Interviewer: The starting design is a 115-residue nanobody against 2,4-dihydroxyhept-2-ene-1,7-dioic acid aldolase from Pseudomonadota, or possibly one domain of it.

The target sequence is: MLQSKAVVTTEHASKYLQQLCKHFAHKVSVDYDAARGKVDFPFGDCIMRADEAALTIECSAKTDEELARAQNVIDDHLTRFAWREKPEIAWQA

The nanobody starts as: QVQLQESGGGLVQAGGSLRLSCAVSGITVKDNILYWYRQAPGKQRELVAIIDEEGDTDYADSAKGRFTISRDNTKNTVYLQMDNLKPEDTAVYYCNADDGFDDYWGQGTQVTVSS

Predicted complex (target, then binder):
Amino acid sequence: MLQSKAVVTTEHASKYLQQLCKHFAHKVSVDYDAARGKVDFPFGDCIMRADEAALTIECSAKTDEELARAQNVIDDHLTRFAWREKPEIAWQA
Amino acid sequence: QVQLQESGGGLVQAGGSLRLSCAVSGITVKDNILYWYRQAPGKQRELVAIIDEEGDTDYADSAKGRFTISRDNTKNTVYLQMDNLKPEDTAVYYCNADDGFDDYWGQGTQVTVSS
Repeated sequence: MLQSKAVVTTEHASKYLQQLCKHFAHKVSVDYDAARGKVDFPFGDCIMRADEAALTIECSAKTDEELARAQNVIDDHLTRFAWREKPEIAWQA
Repeated sequence: QVQLQESGGGLVQAGGSLRLSCAVSGITVKDNILYWYRQAPGKQRELVAIIDEEGDTDYADSAKGRFTISRDNTKNTVYLQMDNLKPEDTAVYYCNADDGFDDYWGQGTQVTVSS
């Protein structure tokens, strides 16, 4: 399994976690609360954690292509939900 | 095939109103997030309004109190009611749908607000 992690600095981490998970729950299996979430995409898994200072996102997949797909879906949606503050999202292995 | 077609744009005097429509096919508006964006000449495209799967809405600060996003699930259509229009609202308005994996854009409708 290939893995990648992003730590997004924000005071709104729980809000974004819940927005992401609520949205994805319409399409895939999701288990979440105000502090943690797990999203089971067809192409990989993403685990999220929120505290007062950051949203942490870990994605895992079997291939580089599937991992990039998971990262792109997260990037696209988080950028849209966080449109007011426009936080930086940087993925690291 | 997913298609989004905007309509209802036009020329209106400042203080006037317009209602934009976005007819959606290929996906259902009740199961997806729908957005209105706009792009003025020489500017970046900017978000105007959001309606999510639960019907909850959000607005850009420039649109709050003047614009209302809504949907009709039986017609599979999303609307943007624009009241108290100002010249700075002049732009091409785009409908955008997000199905959780991909997003889809309409071709846009021109709104021109004269003073």

How does it sit?

Designer: All structures and binding effects here are predicted by computation, not measured. Numbering runs sequentially along each chain, without an antibody scheme.

The nanobody covers a mostly helical surface rich in basic and aromatic residues. Acidic side chains in its CDR2 loop pair with target Lys22 and Arg84. In CDR1, Ile33 rests against target His23 and Phe81. CDR3 makes polar contacts with target His77 and Arg80, while its Phe101 lies on a patch that includes target Val28, Phe41 and Phe43. This design is our template, and any candidate that beats the template replaces it.

Interviewer: What happens with E53A in CDR2 and D98H in CDR3?

Designer: Predicted binding is weaker. In the template, Glu53 hydrogen-bonds to target His23 and lies against it and His26, while binder Asp98 hydrogen-bonds to target His77. The candidate has no reliable modelled placement, so its contacts are unknown and neither swap can be singled out.

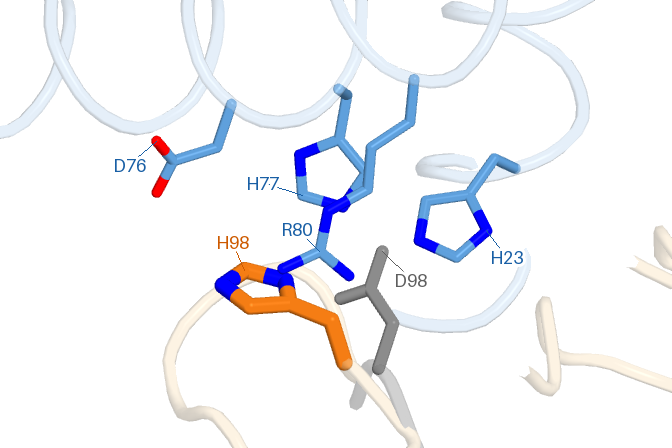
D98H is shown near target His23, Asp76, His77 and Arg80, with the old side chain gray, the new one orange and target residues blue. The close-ups each come from a single predicted structure, whose polar contacts are dashed; only those that persist from model to model count as bonds in the text.

Interviewer: And D58Q, in CDR2?

Designer: That is expected to hurt. Asp58 forms a salt bridge with target Arg84, which neutral glutamine cannot do. Losing the charge may be the cause, but the candidate's position is too uncertain to tell.

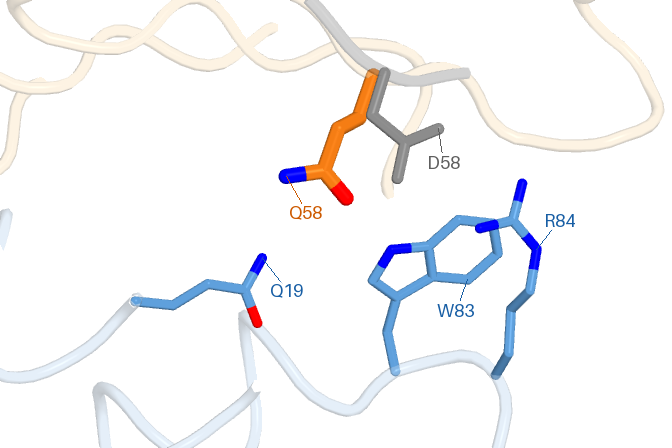
D58Q is shown with target Gln19, Trp83 and Arg84.

Interviewer: What about E54D, in the same loop?

Designer: Predicted binding is about the same, so the template stays. The shorter aspartate keeps glutamate's packing and salt bridge with target Lys22. It gives up a hydrogen bond to target His26, which suggests that bond contributes little.

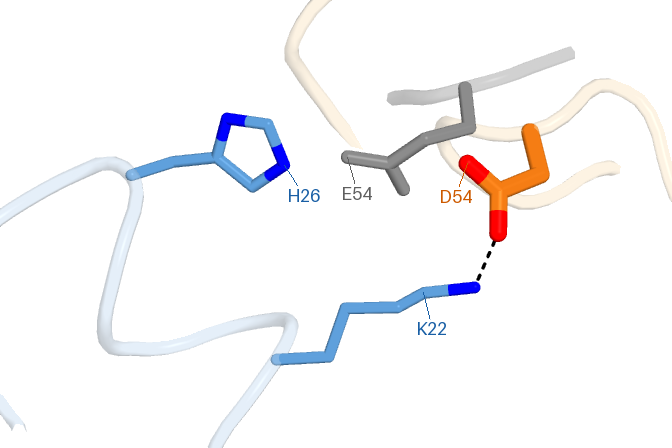
E54D appears beside target Lys22 and His26.

Interviewer: What does D31K do in CDR1?

Designer: The modelled interface holds level, and the swap is not kept. Asp31 only grazes target Lys27, and lysine finds no lasting contact. The position seems peripheral enough to tolerate a charge reversal.

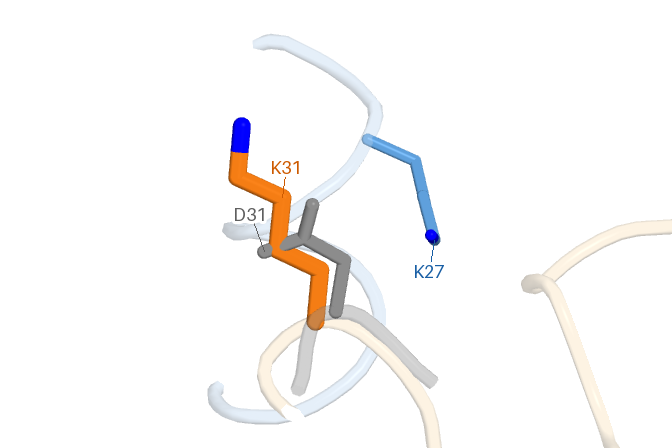
D31K is drawn with target Lys27.

Interviewer: How does G100V fare in CDR3?

Designer: The modelled interface improves greatly, and this candidate becomes the template. Glycine, with no side chain, only skims the target, whereas valine packs against target His23, Phe24 and Lys27. It probably fills an empty space with nonpolar surface, and may also stiffen the loop.

Elsewhere, framework Tyr37 gains a hydrogen bond to target Arg80, and binder Asp98 gains a hydrogen bond and packing with target His23. The binder loses the hydrogen bonds from Asn32 to target Lys27 and from Glu54 to target His26, along with Asp103's packing against target Arg80.

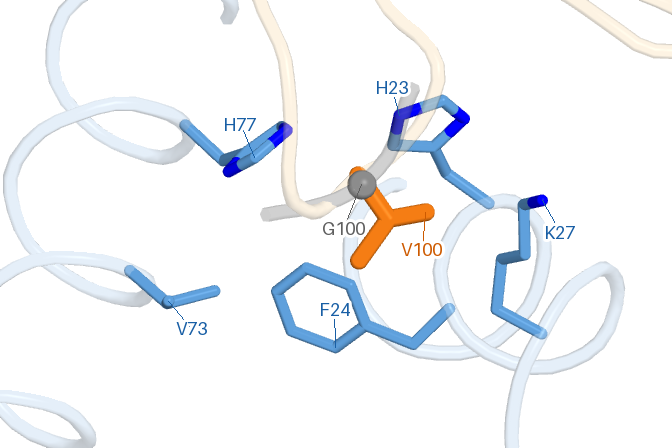
G100V is shown among target His23, Phe24, Lys27, Val73 and His77.

Interviewer: With Val100 in place, what about E54S and D98T?

Designer: Predicted binding is much weaker. Ser54 replaces the salt bridge to target Lys22 with a hydrogen bond, and binder Asp52 loses its bridge to that lysine too. In the template, Asp98 hydrogen-bonds to target His23 and His77 and pairs with target Arg80, but threonine only bonds to and leans on the arginine. Removing acids from this basic surface is plausibly costly, though the share of each swap is unclear.

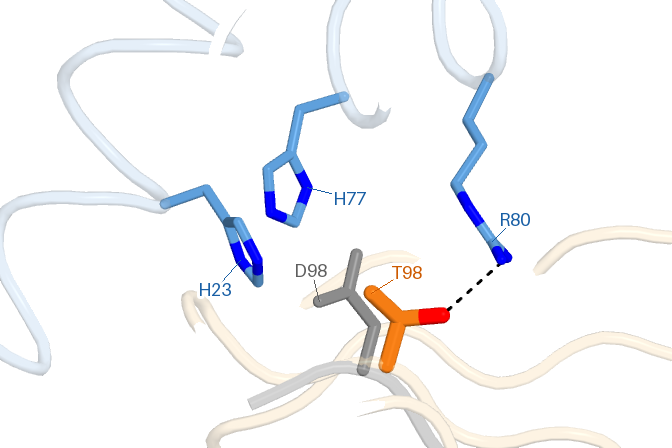
D98T is drawn with target His23, His77 and Arg80.

Interviewer: And D58E?

Designer: It is expected to make little difference, so Asp58 stays. The longer glutamate trades the salt bridge with target Arg84 for a hydrogen bond to target Trp83. Taken with the glutamine result on the earlier template, this hints that negative charge here matters more than that particular bridge.

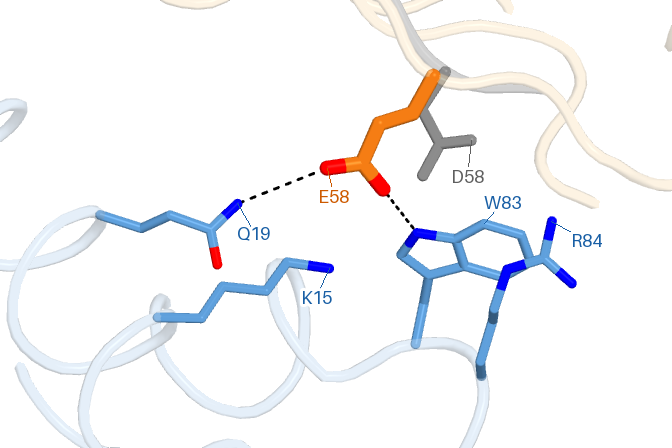
D58E appears with target Lys15, Gln19, Trp83 and Arg84.

Interviewer: What comes of pairing I33G with E53Y?

Designer: The modelled interface deteriorates sharply. Gly33 loses isoleucine's packing against target His23 and Phe81. Tyr53 drops glutamate's hydrogen bond to target His23, bonds to the backbone of target Lys22, and lies against that lysine and target His26. Binder Tyr37 also loses its bond to target Arg80. Either swap could be responsible.

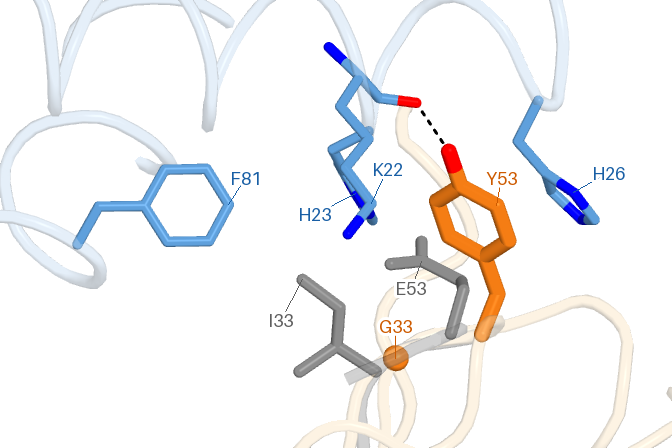
E53Y and I33G are shown with target Lys22, His23, His26 and Phe81.

Interviewer: What about I33T alone?

Designer: It is expected to hurt considerably. Threonine hydrogen-bonds to target His23, but isoleucine's packing against that histidine and target Phe81 disappears, as does the bond from binder Tyr37. Threonine branches like isoleucine but is smaller and polar, so this single swap suggests that the position needs nonpolar bulk.

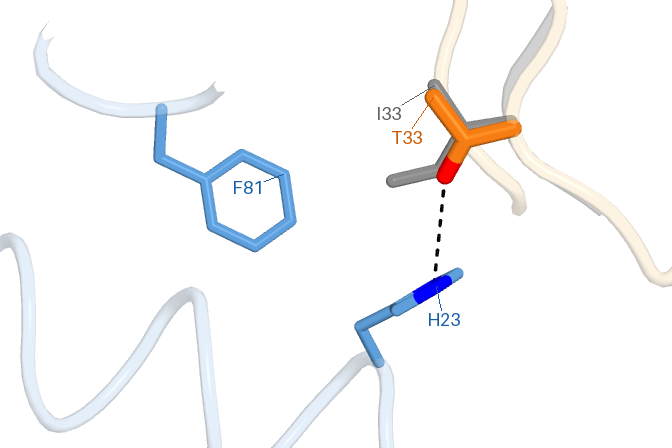
I33T is drawn beside target His23 and Phe81.

Interviewer: And I33S with Y35K, both in CDR1?

Designer: Predicted binding is far weaker. Ser33 scarcely reaches target His23 and loses target Phe81. Where Tyr35 rests against target Arg80, lysine brings a positive charge close to another, which is probably repulsive. Binder Tyr37 and Asn96 lose their hydrogen bonds to that arginine, and binder Glu54 loses its salt bridge to target Lys22.

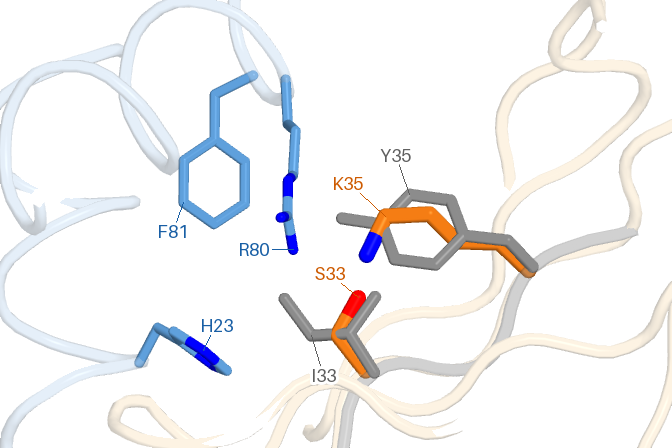
I33S and Y35K appear with target His23, Arg80 and Phe81.

Interviewer: How does I33L compare with the template?

Designer: The modelled interface deteriorates, though less than with threonine. Leucine still packs against target His23 and Phe81, but binder Tyr37 loses its bond to target Arg80. Since leucine matches isoleucine in size and branches differently, shape seems to count alongside hydrophobicity.

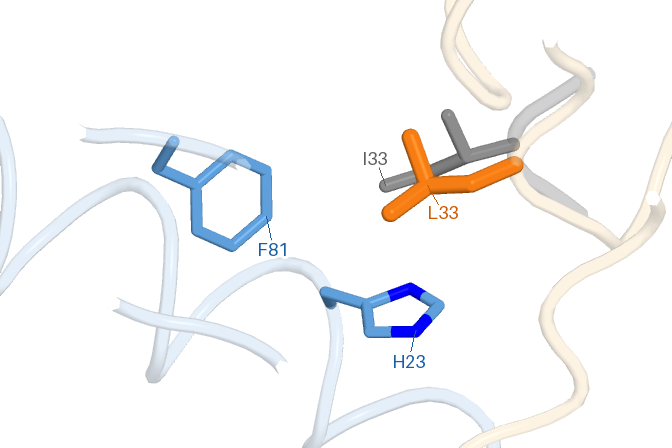
I33L is shown next to target His23 and Phe81.

Interviewer: What do D31S and D98N do together?

Designer: They are expected to hurt. Position 31 goes from a glancing contact with target His26 to nothing steady. Asn98 keeps the hydrogen bonds to target His23 and His77 but no longer packs against them, and it touches target Arg80 without a salt bridge. Binder Tyr37 loses its bond as well.

New links from binder Asp56 to target Lys22 and from the binder's Asp99 backbone to target His77 do not compensate. The missing charge at 98 is the likelier cause, although this pair does not isolate it.

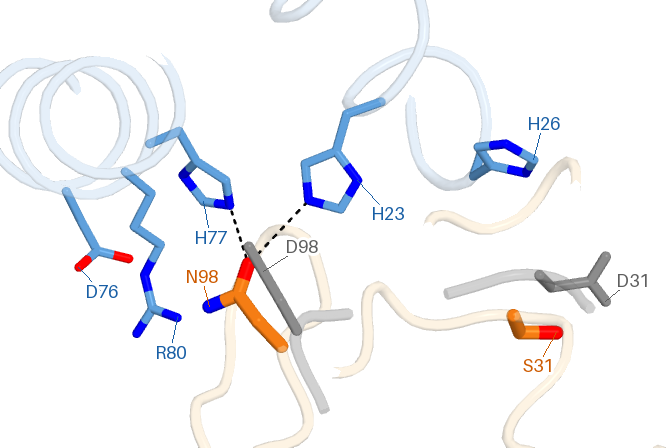
D98N and D31S are drawn with target His23, His26, Asp76, His77 and Arg80.

Interviewer: And D31R with E53F?

Designer: Predicted binding weakens greatly. Arg31 turns a faint contact with target His26 into a backbone hydrogen bond. Phe53 lies against target Lys22 and His23 but cannot make glutamate's hydrogen bond to that histidine. Packing shifts around binder Asp58 and Asp98, while the binder loses Asp52's salt bridge and Tyr37's hydrogen bond. A purely nonpolar ring may suit this polar site poorly, but the added arginine could contribute too.

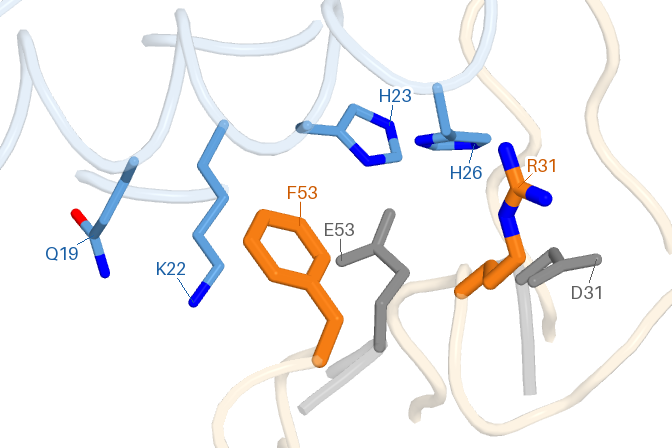
E53F and D31R appear with target Gln19, Lys22, His23 and His26.

Interviewer: What about D31N with Y35S?

Designer: Predicted binding is essentially unchanged, and the template stays. Asn31 brushes target His26 just as aspartate does. Ser35 loses tyrosine's contact with target Arg80, and binder Asn96 loses its bond there, but binder Ile50 and Asp98 now pack against that arginine. They may make up for the missing ring.

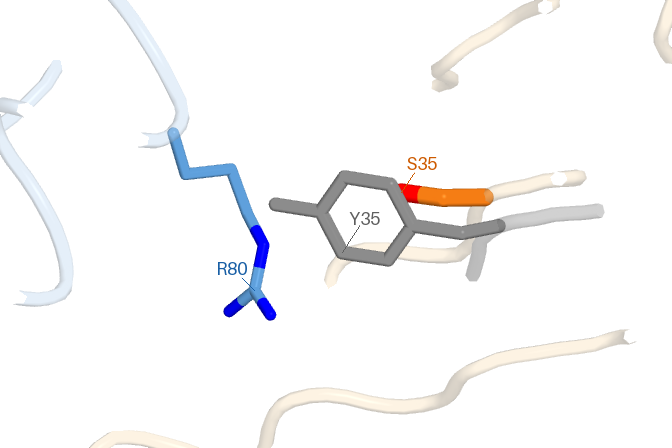
Y35S is shown with target Arg80.

Interviewer: How does D98F fare alone?

Designer: The modelled interface deteriorates severely. Phenylalanine lies against target Asp76, His77 and Arg80, but forfeits aspartate's hydrogen bonds and salt bridge. Binder Val100 slips off target His23, binder Phe101 leaves target Lys27, and binder Tyr37 loses its bond, although some new packing appears at target Phe41 and Trp83. Bulk apparently cannot replace the polar network of a small acid.

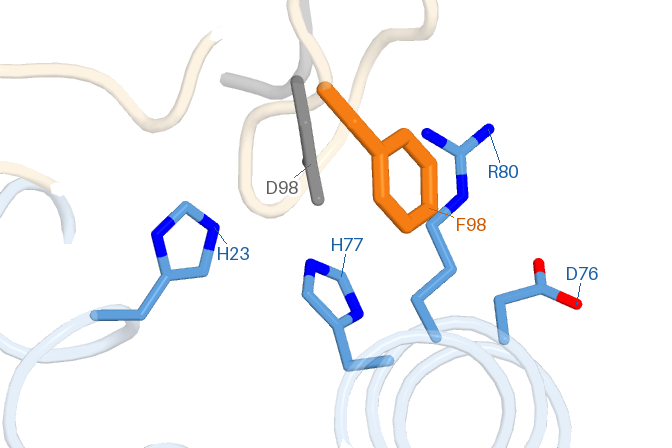
D98F is drawn among target His23, Asp76, His77 and Arg80.

Interviewer: What happens with E53H and E54D?

Designer: Predicted binding is stronger, and both swaps join Val100 in the template. His53 keeps the hydrogen bond to target His23 and the contact with target His26, and adds packing against the former. Asp54 retains the salt bridge to target Lys22 but no longer packs against it.

Histidine offers a compact ring that can also hydrogen-bond, which may explain the gain. E54D alone is neutral on the starting template, which points toward His53 without proving that it acts alone.

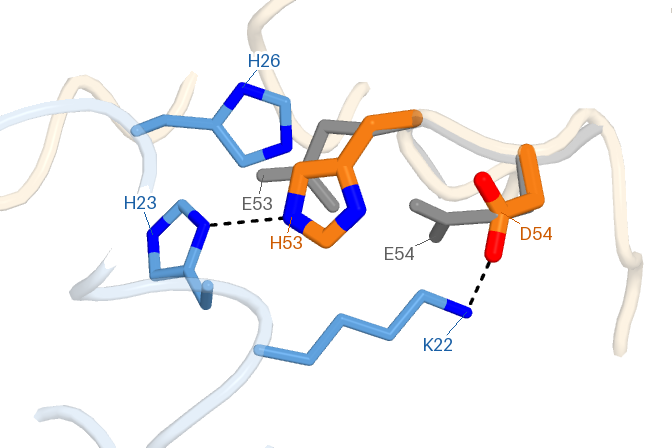
E53H and E54D are shown with target Lys22, His23 and His26.

Interviewer: And I33N in CDR1 with I50F in CDR2?

Designer: That pair is expected to hurt a great deal. Asn33 still touches target His23 but loses target Phe81, while Phe50, like the isoleucine it replaces, hardly reaches target Trp83. Binder Tyr37 again loses its bond. Gains elsewhere, including a hydrogen bond from binder His53 to target His26, fall short. The result fits the other swaps at 33, though Phe50 may share the blame.

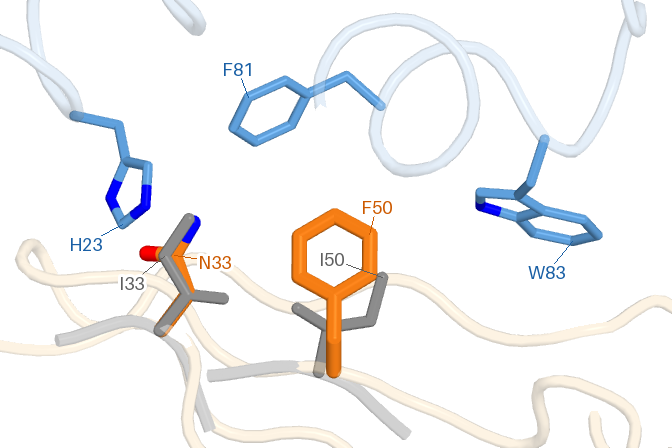
I33N and I50F appear with target His23, Phe81 and Trp83.

Interviewer: What does D99A do in CDR3?

Designer: The modelled interface improves, and the swap is kept. Asp99 forms a salt bridge with target Lys27, which alanine only grazes, while binder Phe101 gains packing against target Val73. The loop may settle better without that bridge, but the contacts do not fully explain the gain.

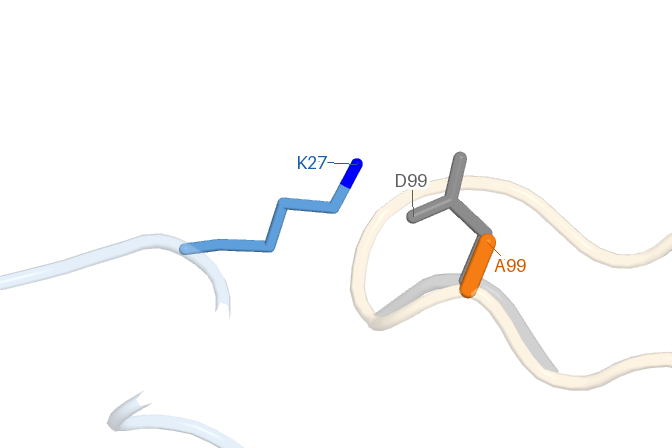
D99A is drawn beside target Lys27.

Interviewer: Which design comes out best overall?

Designer: The one carrying E53H, E54D, D99A and G100V. Its predicted binding is much stronger than the starting design's, and its interface is modelled with confidence.

Its sequence is: QVQLQESGGGLVQAGGSLRLSCAVSGITVKDNILYWYRQAPGKQRELVAIIDHDGDTDYADSAKGRFTISRDNTKNTVYLQMDNLKPEDTAVYYCNADAVFDDYWGQGTQVTVSS

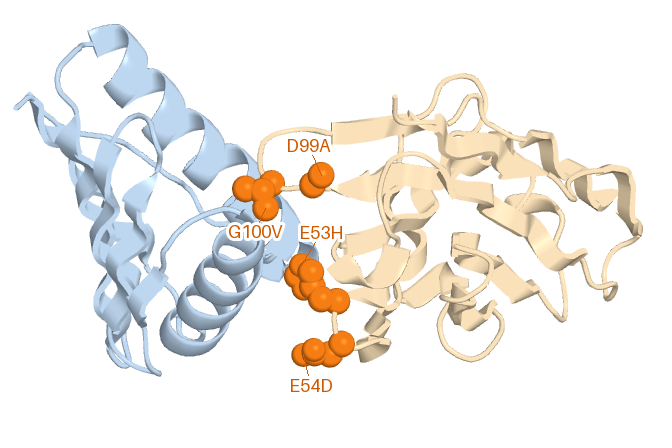
The whole final complex shows the target in pale blue and the binder in pale orange, with side chains that differ from the start as orange spheres.

Interviewer: So what does this target want from a binder?

Designer: The predictions favor well-fitted nonpolar side chains around target His23 and the nearby phenylalanines. That means isoleucine at binder position 33, where even leucine falls short, and valine at 100. Binder Phe101 extends this patch, and binder Leu47 and Ile50 cover target Trp83, though no single swap tests those three.

They also favor acids facing the target's basic residues: at binder positions 52 and 54 for Lys22, at 58 for Arg84, and at 98 and 103 for Arg80. Binder Asp98 looks especially valuable because it also bonds to target His23 and His77. Histidine suits binder position 53 alongside Asp54, and alanine beats aspartate at 99, so not every salt bridge is worth keeping. Binder positions 31 and 35 tolerate some change.

The predictions argue against small or polar residues at 33, against losing the acid at 58 or 98 and, less certainly, against large aromatics at 53 or a positive charge beside target Arg80. Loss of the hydrogen bond from binder Tyr37 to that arginine repeatedly accompanies weaker predicted binding, so they favor designs that preserve it.